User: The target is an NlpC/P60 domain-containing protein from Micrococcaceae, possibly just one domain of it, and the binder is an antibody Fv.

Target sequence: MLAAAYGQLGMTQDCTVLVERALGAAGKPVGDLGPRQFLNHGTVVGDPQPGDMVVQSGHVGIYAGNGQVISSGMNGANQTVVHPLSWLTATGGVTFVRA

Starting heavy and light chains: VH: EVQLQESGAELVRPGTSVKMSCKAAGYTFTSYNIGWVKQRPGHGLEWIGDIVPAVGVTNYNEKFKGKATLTADTSSSTAYMQLSSLTSEDSALYYCARLEVLGVVYFDYWGQGTLVTVSA VL: DIVMTQSPASLSASVGETVTITCRASENIDGFLTWYQQKQGKSPQLLVYNADELEEGVPSRFSGSGSGTQFSLKINSLQPEDFGSYYCQHMYNLPRTFGTGTKLEIK

Modelled complex:
């Protein structure tokens, strides 16, 4: 999960495509999913670890540790970048899911 | 102040390998990526690949797969590139560059370059 | 691979002139284009990122514009220190490809 997310930095894609590709690389291929559907592709956890999915109703990313997330769609476009978790929690609650 | 200090010029024979270094200073090494770029007169700039020092992940330009191997040592804040099976086409100036990935993606600081000369 | 084509390949201009260098991508790259300056015998230096964002410390006579497949770097009131080569590069996907380069010579 984590290594696959880092390998996509600088790619332009929807936030779900980033996480779908990361799941595929971890041997857990999925179809075309909306963000909330990622809740069904792992175990909800309270304390996130690097590589866990960070799920909101309209967004999904991959936790990179130290309060940072790898996501597409957070820089005014669909580029895959590192950004603070606080960019997501400022808009609503997040759910951490371990695949 | 951000600095990328590359290793010195190399004069090498065809069929051998060379390993060059890129020592980072003035920033947190694991917070940025390192890219490598080849420059030959008349051929412009070619991206070789990137390394993610935090996790050791690499991305290669297909043209350089099997030619270049990227590694990083986080304890010494140093990135390395090894070139194998050298030919005259590998004679070039090789740059390392720091890749910003926080919020945006671009190369912001460049090393001074390592000149590799492959000569029989 | 996305091919980046720069025009012109070389250009001579006088101090005080305004010059424009263009970069064309073979595919849409949104606004994910970077411009570098390389003075003779030196490493590349960042000028502009995201097509139109000027790097700190770069003189305001430089400006970038464009989106999609067509991009420009404009240098107003050309100075002797602007002599050198200019490269564009996209950051849209992998591989990260550079433009063919433009050599700017002072008359």
């Amino acid at each position: 999960m984590l290594a696959a997310a880092y390998g996509q930095l600088g790619m332009t894609q929807d936030c779900t495509v980033l996480v779908e590709r990361a799941l595929g690389a971890a041997g857990k291929p999925v179809g075309d999913l909306g963000p909330r559907q990622f809740l069904n592709h792992g175990t909800v956890v309270g304390d996130p670890q690097p590589g866990d999915m960070v799920v909101q109703s309209g967004h999904v990313g991959i936790y990179a540790g130290n309060g940072q997330v790898i996501s597409s769609g957070m820089n005014g476009a669909n580029q895959t970048v590192v950004h603070p978790l606080s960019w997501l929690t400022a808009t609503g609650g997040v759910t951490f899911v371990r695949a | 102040e951000v600095q990328l200090q590359e290793s010195g010029a190399e004069l090498v024979r065809p069929g051998t390998s060379v390993k060059m270094s890129c020592k980072a200073a003035g920033y947190t090494f694991t917070s940025y990526n390192i890219g490598w770029v080849k420059q030959r007169p008349g051929h412009g700039l070619e991206w070789i690949g990137d390394i993610v020092p935090a996790v050791g992940v690499t991305n290669y330009n297909e043209k350089f797969k099997g030619k270049a191997t990227l590694t990083a040592d986080t304890s010494s804040s140093t990135a390395y590139m090894q070139l194998s099976s050298l030919t005259s086409e590998d004679s070039a100036l090789y740059y390392c560059a720091r890749l910003e990935v926080l919020g945006v993606v671009y190369f912001d600081y460049w090393g001074q370059g390592t000149l590799v000369t492959v000569s029989a | 691979d996305i091919v980046m084509t720069q025009s012109p390949a070389s250009l001579s201009a006088s101090v005080g002139e305004t010059v424009t260098i263009t970069c064309r991508a073979s595919e849409n790259i949104d606004g994910f284009l970077t411009w570098y300056q390389q003075k003779q015998g030196k490493s590349p230096q960042l000028l502009v990122y995201n097509a139109d964002e000027l790097e700190e410390g770069v003189p305001s006579r430089f400006s970038g514009s464009g989106s999609g497949t067509q991009f420009s770097l404009k240098i107003n009131s050309l100075q002797p220190e602007d002599f050198g080569s200019y490269y564009c590069q996209h950051m849209y996907n992998l591989p990260r490809t550079f433009g063919t380069g433009t050599k700017l010579e002072i008359k």

Where does the antibody sit?

Expert: The target's site spans helical residues including Tyr6 and Gly7, a loop from Leu9 to Thr12, loop residues Asn75, Ala77 and Gln79, and a strand from Val81 to Pro84. Numbering is sequential along each chain, rather than by an antibody scheme. All structures and binding changes here are computed predictions, not observations. Each variant is compared with its parent, the best design so far.

User: Do glutamate in place of heavy-chain Ala54 and phenylalanine in place of heavy-chain Val104 make the binder less effective?

Expert: No, it is predicted to be about equally effective, so the parent stays. Ala54 in CDR-H2 has no steady contact, and glutamate only grazes the target's Tyr6. In CDR-H3, Val104 brushes the target's Gln79 and Val81, whereas phenylalanine rests against Asn75. Together, these peripheral changes seem to add little.

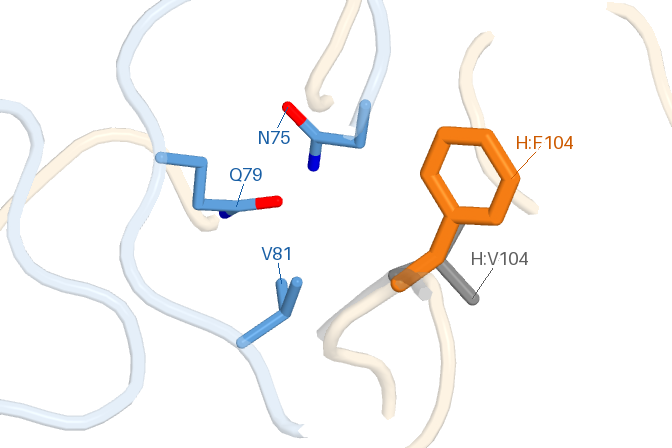
Phenylalanine (orange) in place of heavy-chain Val104 (gray), with the target's Asn75, Gln79 and Val81 in blue. Dashes in these pictures mark polar contacts in a single prediction; the text counts only contacts that most of the models share.

User: Is serine in place of heavy-chain Leu102 an upgrade or a downgrade?

Expert: A predicted downgrade. Leu102 in CDR-H3 lies against the target's Val82, while the serine variant has no reliable pose. A small polar side chain probably leaves that hydrophobic surface uncovered.

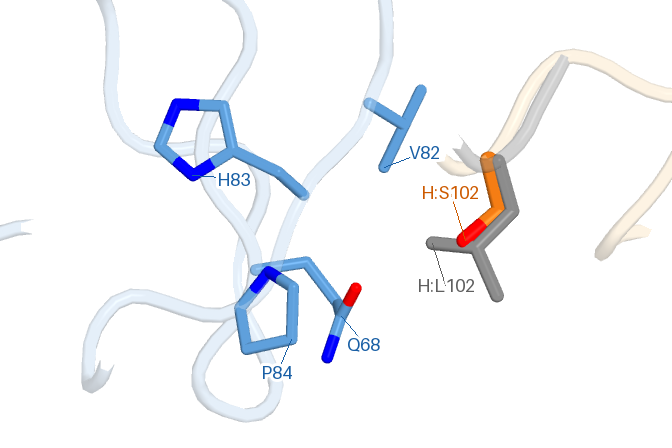
Serine in place of heavy-chain Leu102, near the target's Val82, His83 and Pro84.

User: What affinity change is expected from phenylalanine in place of light-chain Met91?

Expert: An expected increase, making this the new parent. Either residue at this CDR-L3 position hydrogen-bonds to the target's Gln79 through its backbone, and heavy-chain Val105 now gains a backbone hydrogen bond to Gln79 too. The ring makes no new target contact itself, so it may help by supporting the neighbouring loops.

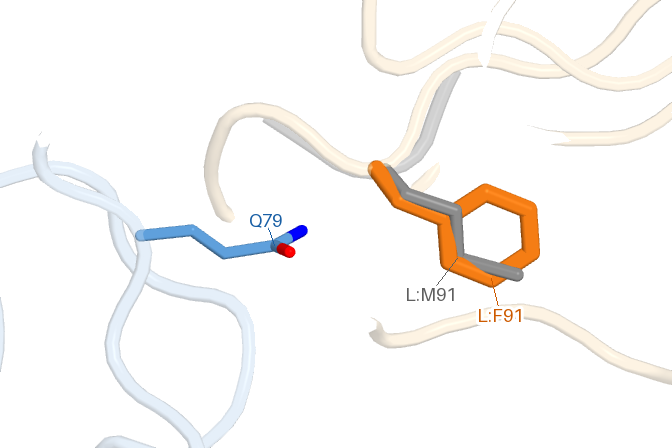
Phenylalanine in place of light-chain Met91, with the target's Gln79.

User: What follows from leucine in place of heavy-chain Val104 plus tyrosine in place of light-chain Phe91?

Expert: Decline, and the predicted drop is large. In the parent, Val104 skims the target's Asn75, Gln79 and Val81, and the Phe91 backbone bonds to Gln79. The variant cannot be placed confidently, and this pairing alone cannot show which mutation is responsible.

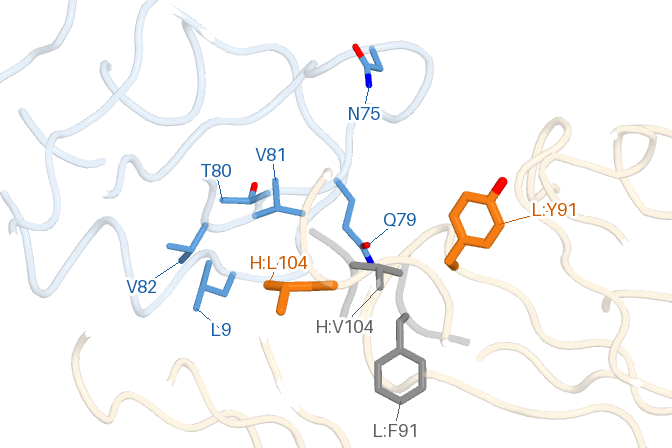
Leucine in place of heavy-chain Val104 and tyrosine in place of light-chain Phe91, near the target's Asn75, Gln79 and Val81.

User: Is it correct that tyrosine in place of light-chain Phe91, by itself, outperforms the parent?

Expert: No, it is predicted to underperform badly, again without a dependable pose. This mutation is enough to account for the previous loss. Tyrosine could make the same backbone bond to the target's Gln79, so its extra hydroxyl is the likely problem, perhaps crowding a space that suits nonpolar methionine and phenylalanine.

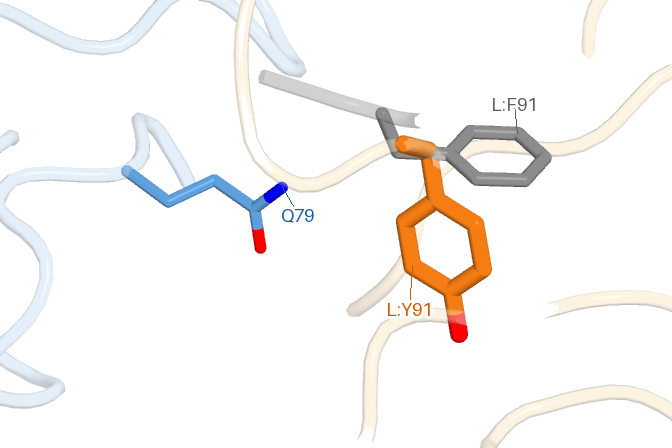
Tyrosine in place of light-chain Phe91, with the target's Gln79.

User: Would I get a better binder by ordering asparagine in place of heavy-chain Val57, leucine in place of light-chain Phe32 and histidine in place of light-chain Tyr92?

Expert: No, a much worse one by prediction, with an uncertain pose. Val57 in CDR-H2 starts out against the target's Ala3. Phe32 in CDR-L1 covers the target's Ala77 and Gln79, and Tyr92 in CDR-L3 leans on its Thr12 while forming backbone hydrogen bonds there. Smaller or more polar replacements may weaken this packing, though their effects cannot be separated.

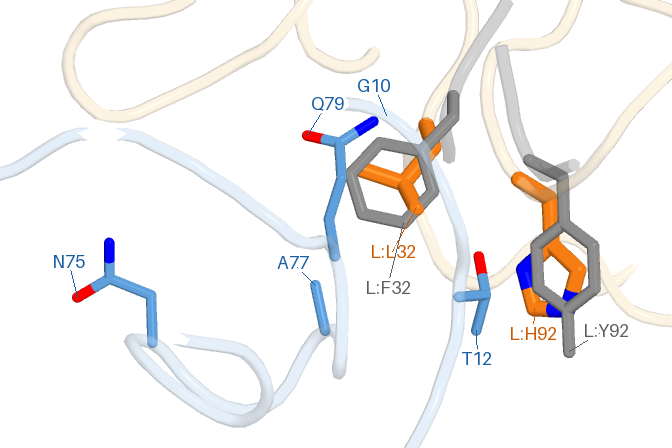
Histidine in place of light-chain Tyr92 and leucine in place of light-chain Phe32, near the target's Thr12, Ala77 and Gln79.

User: On the heavy chain, do phenylalanine in place of Val52, leucine in place of Val57 and tyrosine in place of Leu102 make binding less effective?

Expert: Yes, far less effective in the model, and no convincing pose emerges. The parent's CDR-H2 valines meet the target's helix, Val52 at Tyr6 and Val57 at Ala3, while Leu102 meets its Val82. Every replacement is larger, so crowding is plausible, but no single mutation can be blamed.

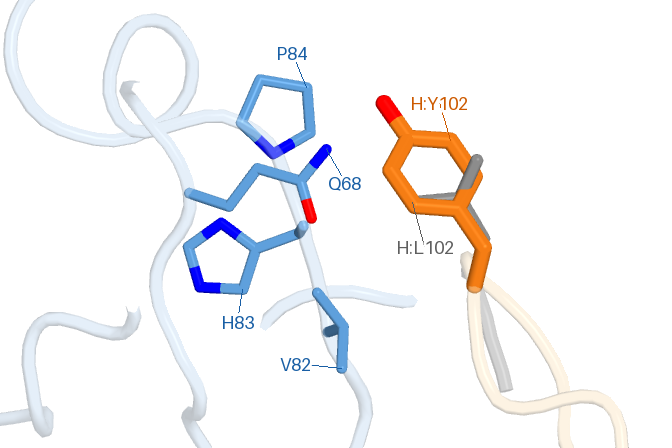
Tyrosine in place of heavy-chain Leu102, near the target's Val82, His83 and Pro84.

User: Is proline in place of heavy-chain Val105 an upgrade or a downgrade?

Expert: A steep predicted downgrade, leaving the pose unresolved. Val105 in CDR-H3 nestles against the target's Gly10 and Gln79, with a backbone hydrogen bond to the latter. Proline lacks an amide hydrogen and restricts the backbone, so it probably disturbs the loop's fit.

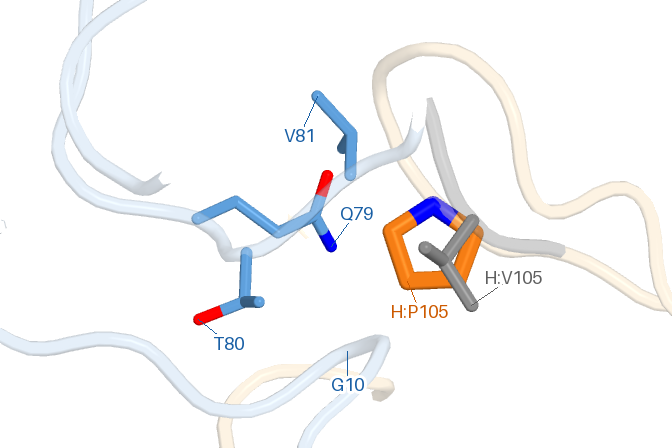
Proline in place of heavy-chain Val105, laid onto the parent's pose beside the target's Gly10 and Gln79.

User: What affinity change is expected from heavy-chain methionine in place of Val101, phenylalanine in place of Leu102 and asparagine in place of Gly103?

Expert: A large expected decrease, with no trustworthy pose. In the parent, Val101 and Gly103 pair with the backbone of the target's Val82, much as neighbouring strands do. Val101 also touches the target's Leu9 and Val82, Leu102 touches Val82, and Gly103 bonds to Asn75. A longer side chain at 101 or the loss of glycine could upset this close pairing, but neither is tested alone.

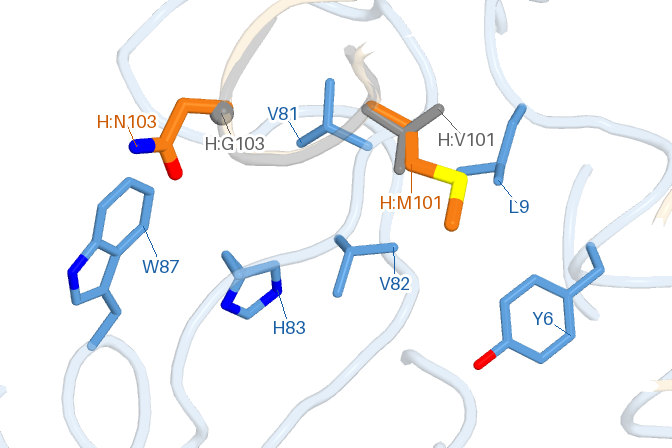
Methionine in place of heavy-chain Val101 and asparagine in place of heavy-chain Gly103, near the target's Leu9, Val81 and Val82.

User: What comes of phenylalanine in place of both heavy-chain Leu102 and light-chain Leu94?

Expert: Improvement, as predicted, and both mutations enter the parent. Leu102 reaches only the target's Val82, whereas the ring extends across Val82, His83 and Pro84. In CDR-L3, Phe94 keeps leucine's contact with the target's Met11, and light-chain Asn93 now joins it. Broader nonpolar coverage probably helps, though the credit cannot be divided. The result also points to positions 101 and 103 for the previous loss.

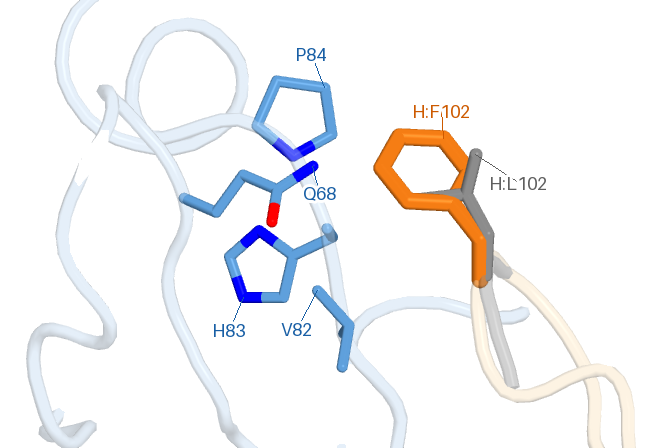
Phenylalanine in place of heavy-chain Leu102, with the target's Val82, His83 and Pro84.

User: Is it correct that leucine in place of heavy-chain Phe102, with tyrosine in place of light-chain Phe94, outperforms the parent?

Expert: No, it falls far short in the prediction, and its placement is unreliable. Leucine gives up the ring that spans the target's Val82 to Pro84, but earlier designs dock with leucine there. Suspicion therefore falls on tyrosine, whose hydroxyl may be poorly accommodated near the target's Met11.

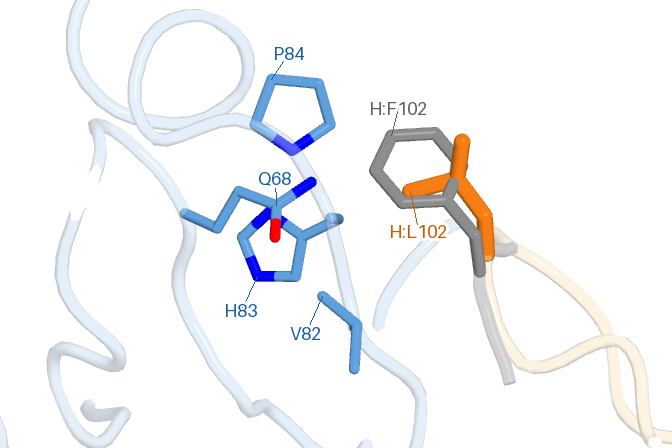
Leucine in place of heavy-chain Phe102, near the target's Val82, His83 and Pro84.

User: Would ordering just phenylalanine in place of heavy-chain Val104 give me a better binder?

Expert: No, a roughly equivalent one is predicted, so the parent is unchanged. The ring trades valine's glancing contacts with the target's Asn75, Gln79 and Val81 for firmer packing on Asn75. Meanwhile, heavy-chain Val101 stops packing against the target's Val82, which may offset any benefit.

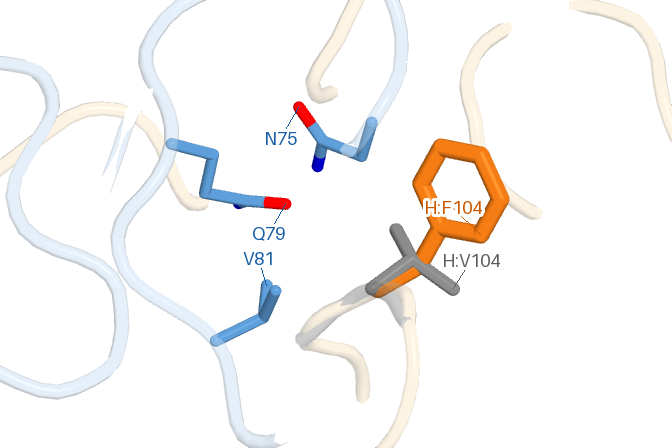
Phenylalanine in place of heavy-chain Val104, with the target's Asn75, Gln79 and Val81.

User: Do heavy-chain valine in place of Asn33, arginine in place of Glu100 and phenylalanine in place of Val104 make the binder less effective?

Expert: No, it is modelled as more effective and becomes the parent. Phe104 again settles on the target's Asn75. Asn33 in CDR-H1 grazes the target's Leu9, but valine has no steady contact, nor does either residue at CDR-H3 position 100. Heavy-chain Asn59 loses its packing on the target's Gly7, and heavy-chain Val105 its bond to Gln79. The contacts do not explain the gain. Since Phe104 alone changes little, at least one of the other mutations appears to matter, perhaps by shaping the loops.

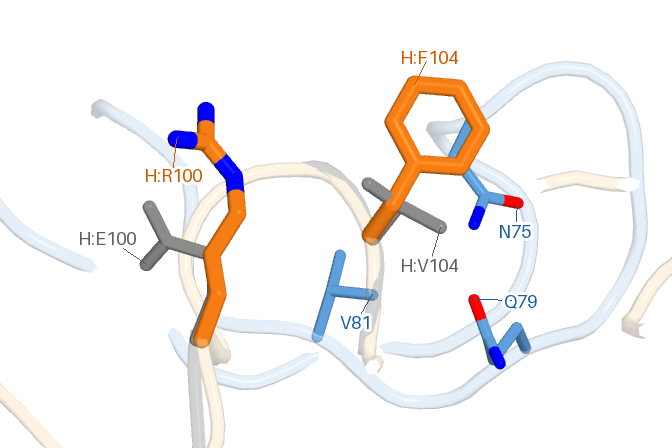
Phenylalanine in place of heavy-chain Val104 and arginine in place of heavy-chain Glu100, with the target's Asn75, Gln79 and Val81.

User: Is leucine in place of light-chain Tyr92 an upgrade or a downgrade?

Expert: A major predicted downgrade. Leucine retains the backbone hydrogen bonds and packing at the target's Thr12, and only light-chain Asn93's contact with the target's Met11 disappears. That hardly explains so large a drop, although the broad ring may help hold CDR-L3 in position.

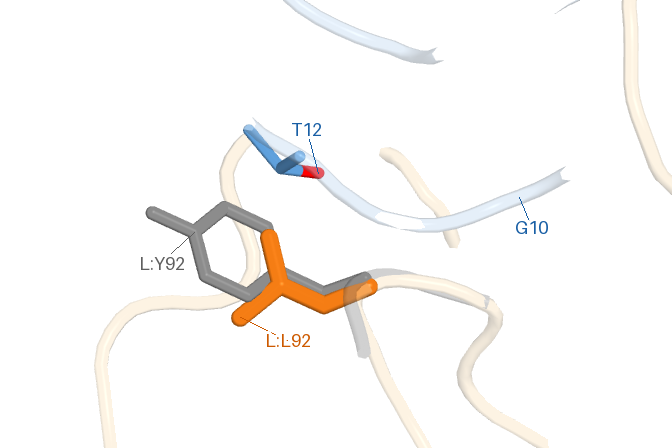
Leucine in place of light-chain Tyr92, with the target's Gly10 and Thr12.

User: What affinity change is expected from tryptophan in place of heavy-chain Phe104 and tyrosine in place of light-chain Arg96?

Expert: A sharp expected decrease. Tryptophan still rests on the target's Asn75. Arg96 in CDR-L3 hydrogen-bonds to the backbone of the target's Leu9, whereas tyrosine bonds to that of Gly10. Light-chain Phe32 gains contact with the target's Thr12, but heavy-chain Val55 loses packing on its Leu2, heavy-chain Val101 on Val82, and light-chain Asn93 on Met11. Such scattered losses suggest a shifted fit, which either mutation could cause.

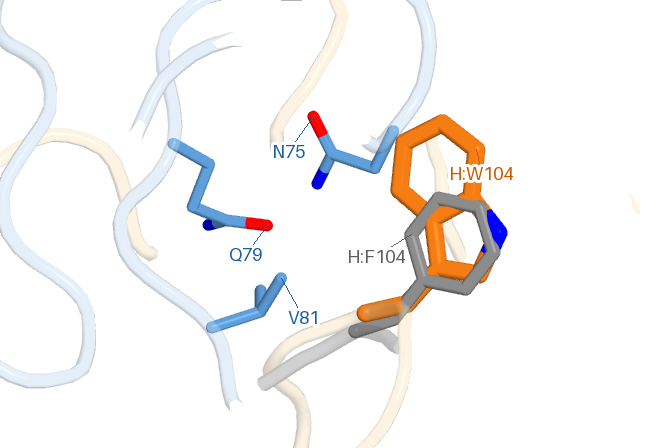
Tryptophan in place of heavy-chain Phe104, with the target's Asn75, Gln79 and Val81.

User: Which design is best overall?

Expert: The one carrying heavy-chain Val33, Arg100, Phe102 and Phe104 with light-chain Phe91 and Phe94. It is predicted to bind far better than the starting antibody, with a confidently modelled interface.

Final sequences: VH: EVQLQESGAELVRPGTSVKMSCKAAGYTFTSYVIGWVKQRPGHGLEWIGDIVPAVGVTNYNEKFKGKATLTADTSSSTAYMQLSSLTSEDSALYYCARLRVFGFVYFDYWGQGTLVTVSA VL: DIVMTQSPASLSASVGETVTITCRASENIDGFLTWYQQKQGKSPQLLVYNADELEEGVPSRFSGSGSGTQFSLKINSLQPEDFGSYYCQHFYNFPRTFGTGTKLEIK

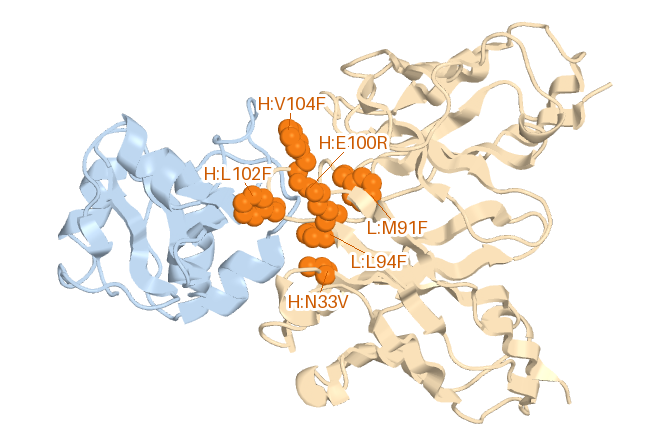
The final complex, with the target pale blue, the binder pale orange and the side chains that differ from the start as orange spheres.

User: What does this target want from a binder?

Expert: The predictions favor nonpolar packing around a network of backbone hydrogen bonds. In the heavy chain, Val101 and Gly103 pair with the target's Val82, Phe102 covers Val82 to Pro84, and Val105 fits against Gly10 and Gln79. Compact valines at 52, 55 and 57 meet the target's Tyr6, and Asn59 bonds to its Gly7. Position 104 accepts valine or phenylalanine, while Val33 and Arg100 are supported only in combination with Phe104.

In the light chain, the predictions favor aromatic rings: Phe32 over the target's Ala77 and Gln79, Phe91 beside Gln79, Tyr92 at Thr12 and Phe94 at Met11. Arg96 supplies a hydrogen bond to the target's Leu9 backbone.

They argue against serine at heavy-chain 102, proline at heavy-chain 105, tyrosine at light-chain 91 and leucine at light-chain 92. With less certainty, because these mutations come in groups, they also disfavor tyrosine at light-chain 94, extra bulk at heavy-chain 52, 57, 101 or 103, and pairing heavy-chain Trp104 with light-chain Tyr96.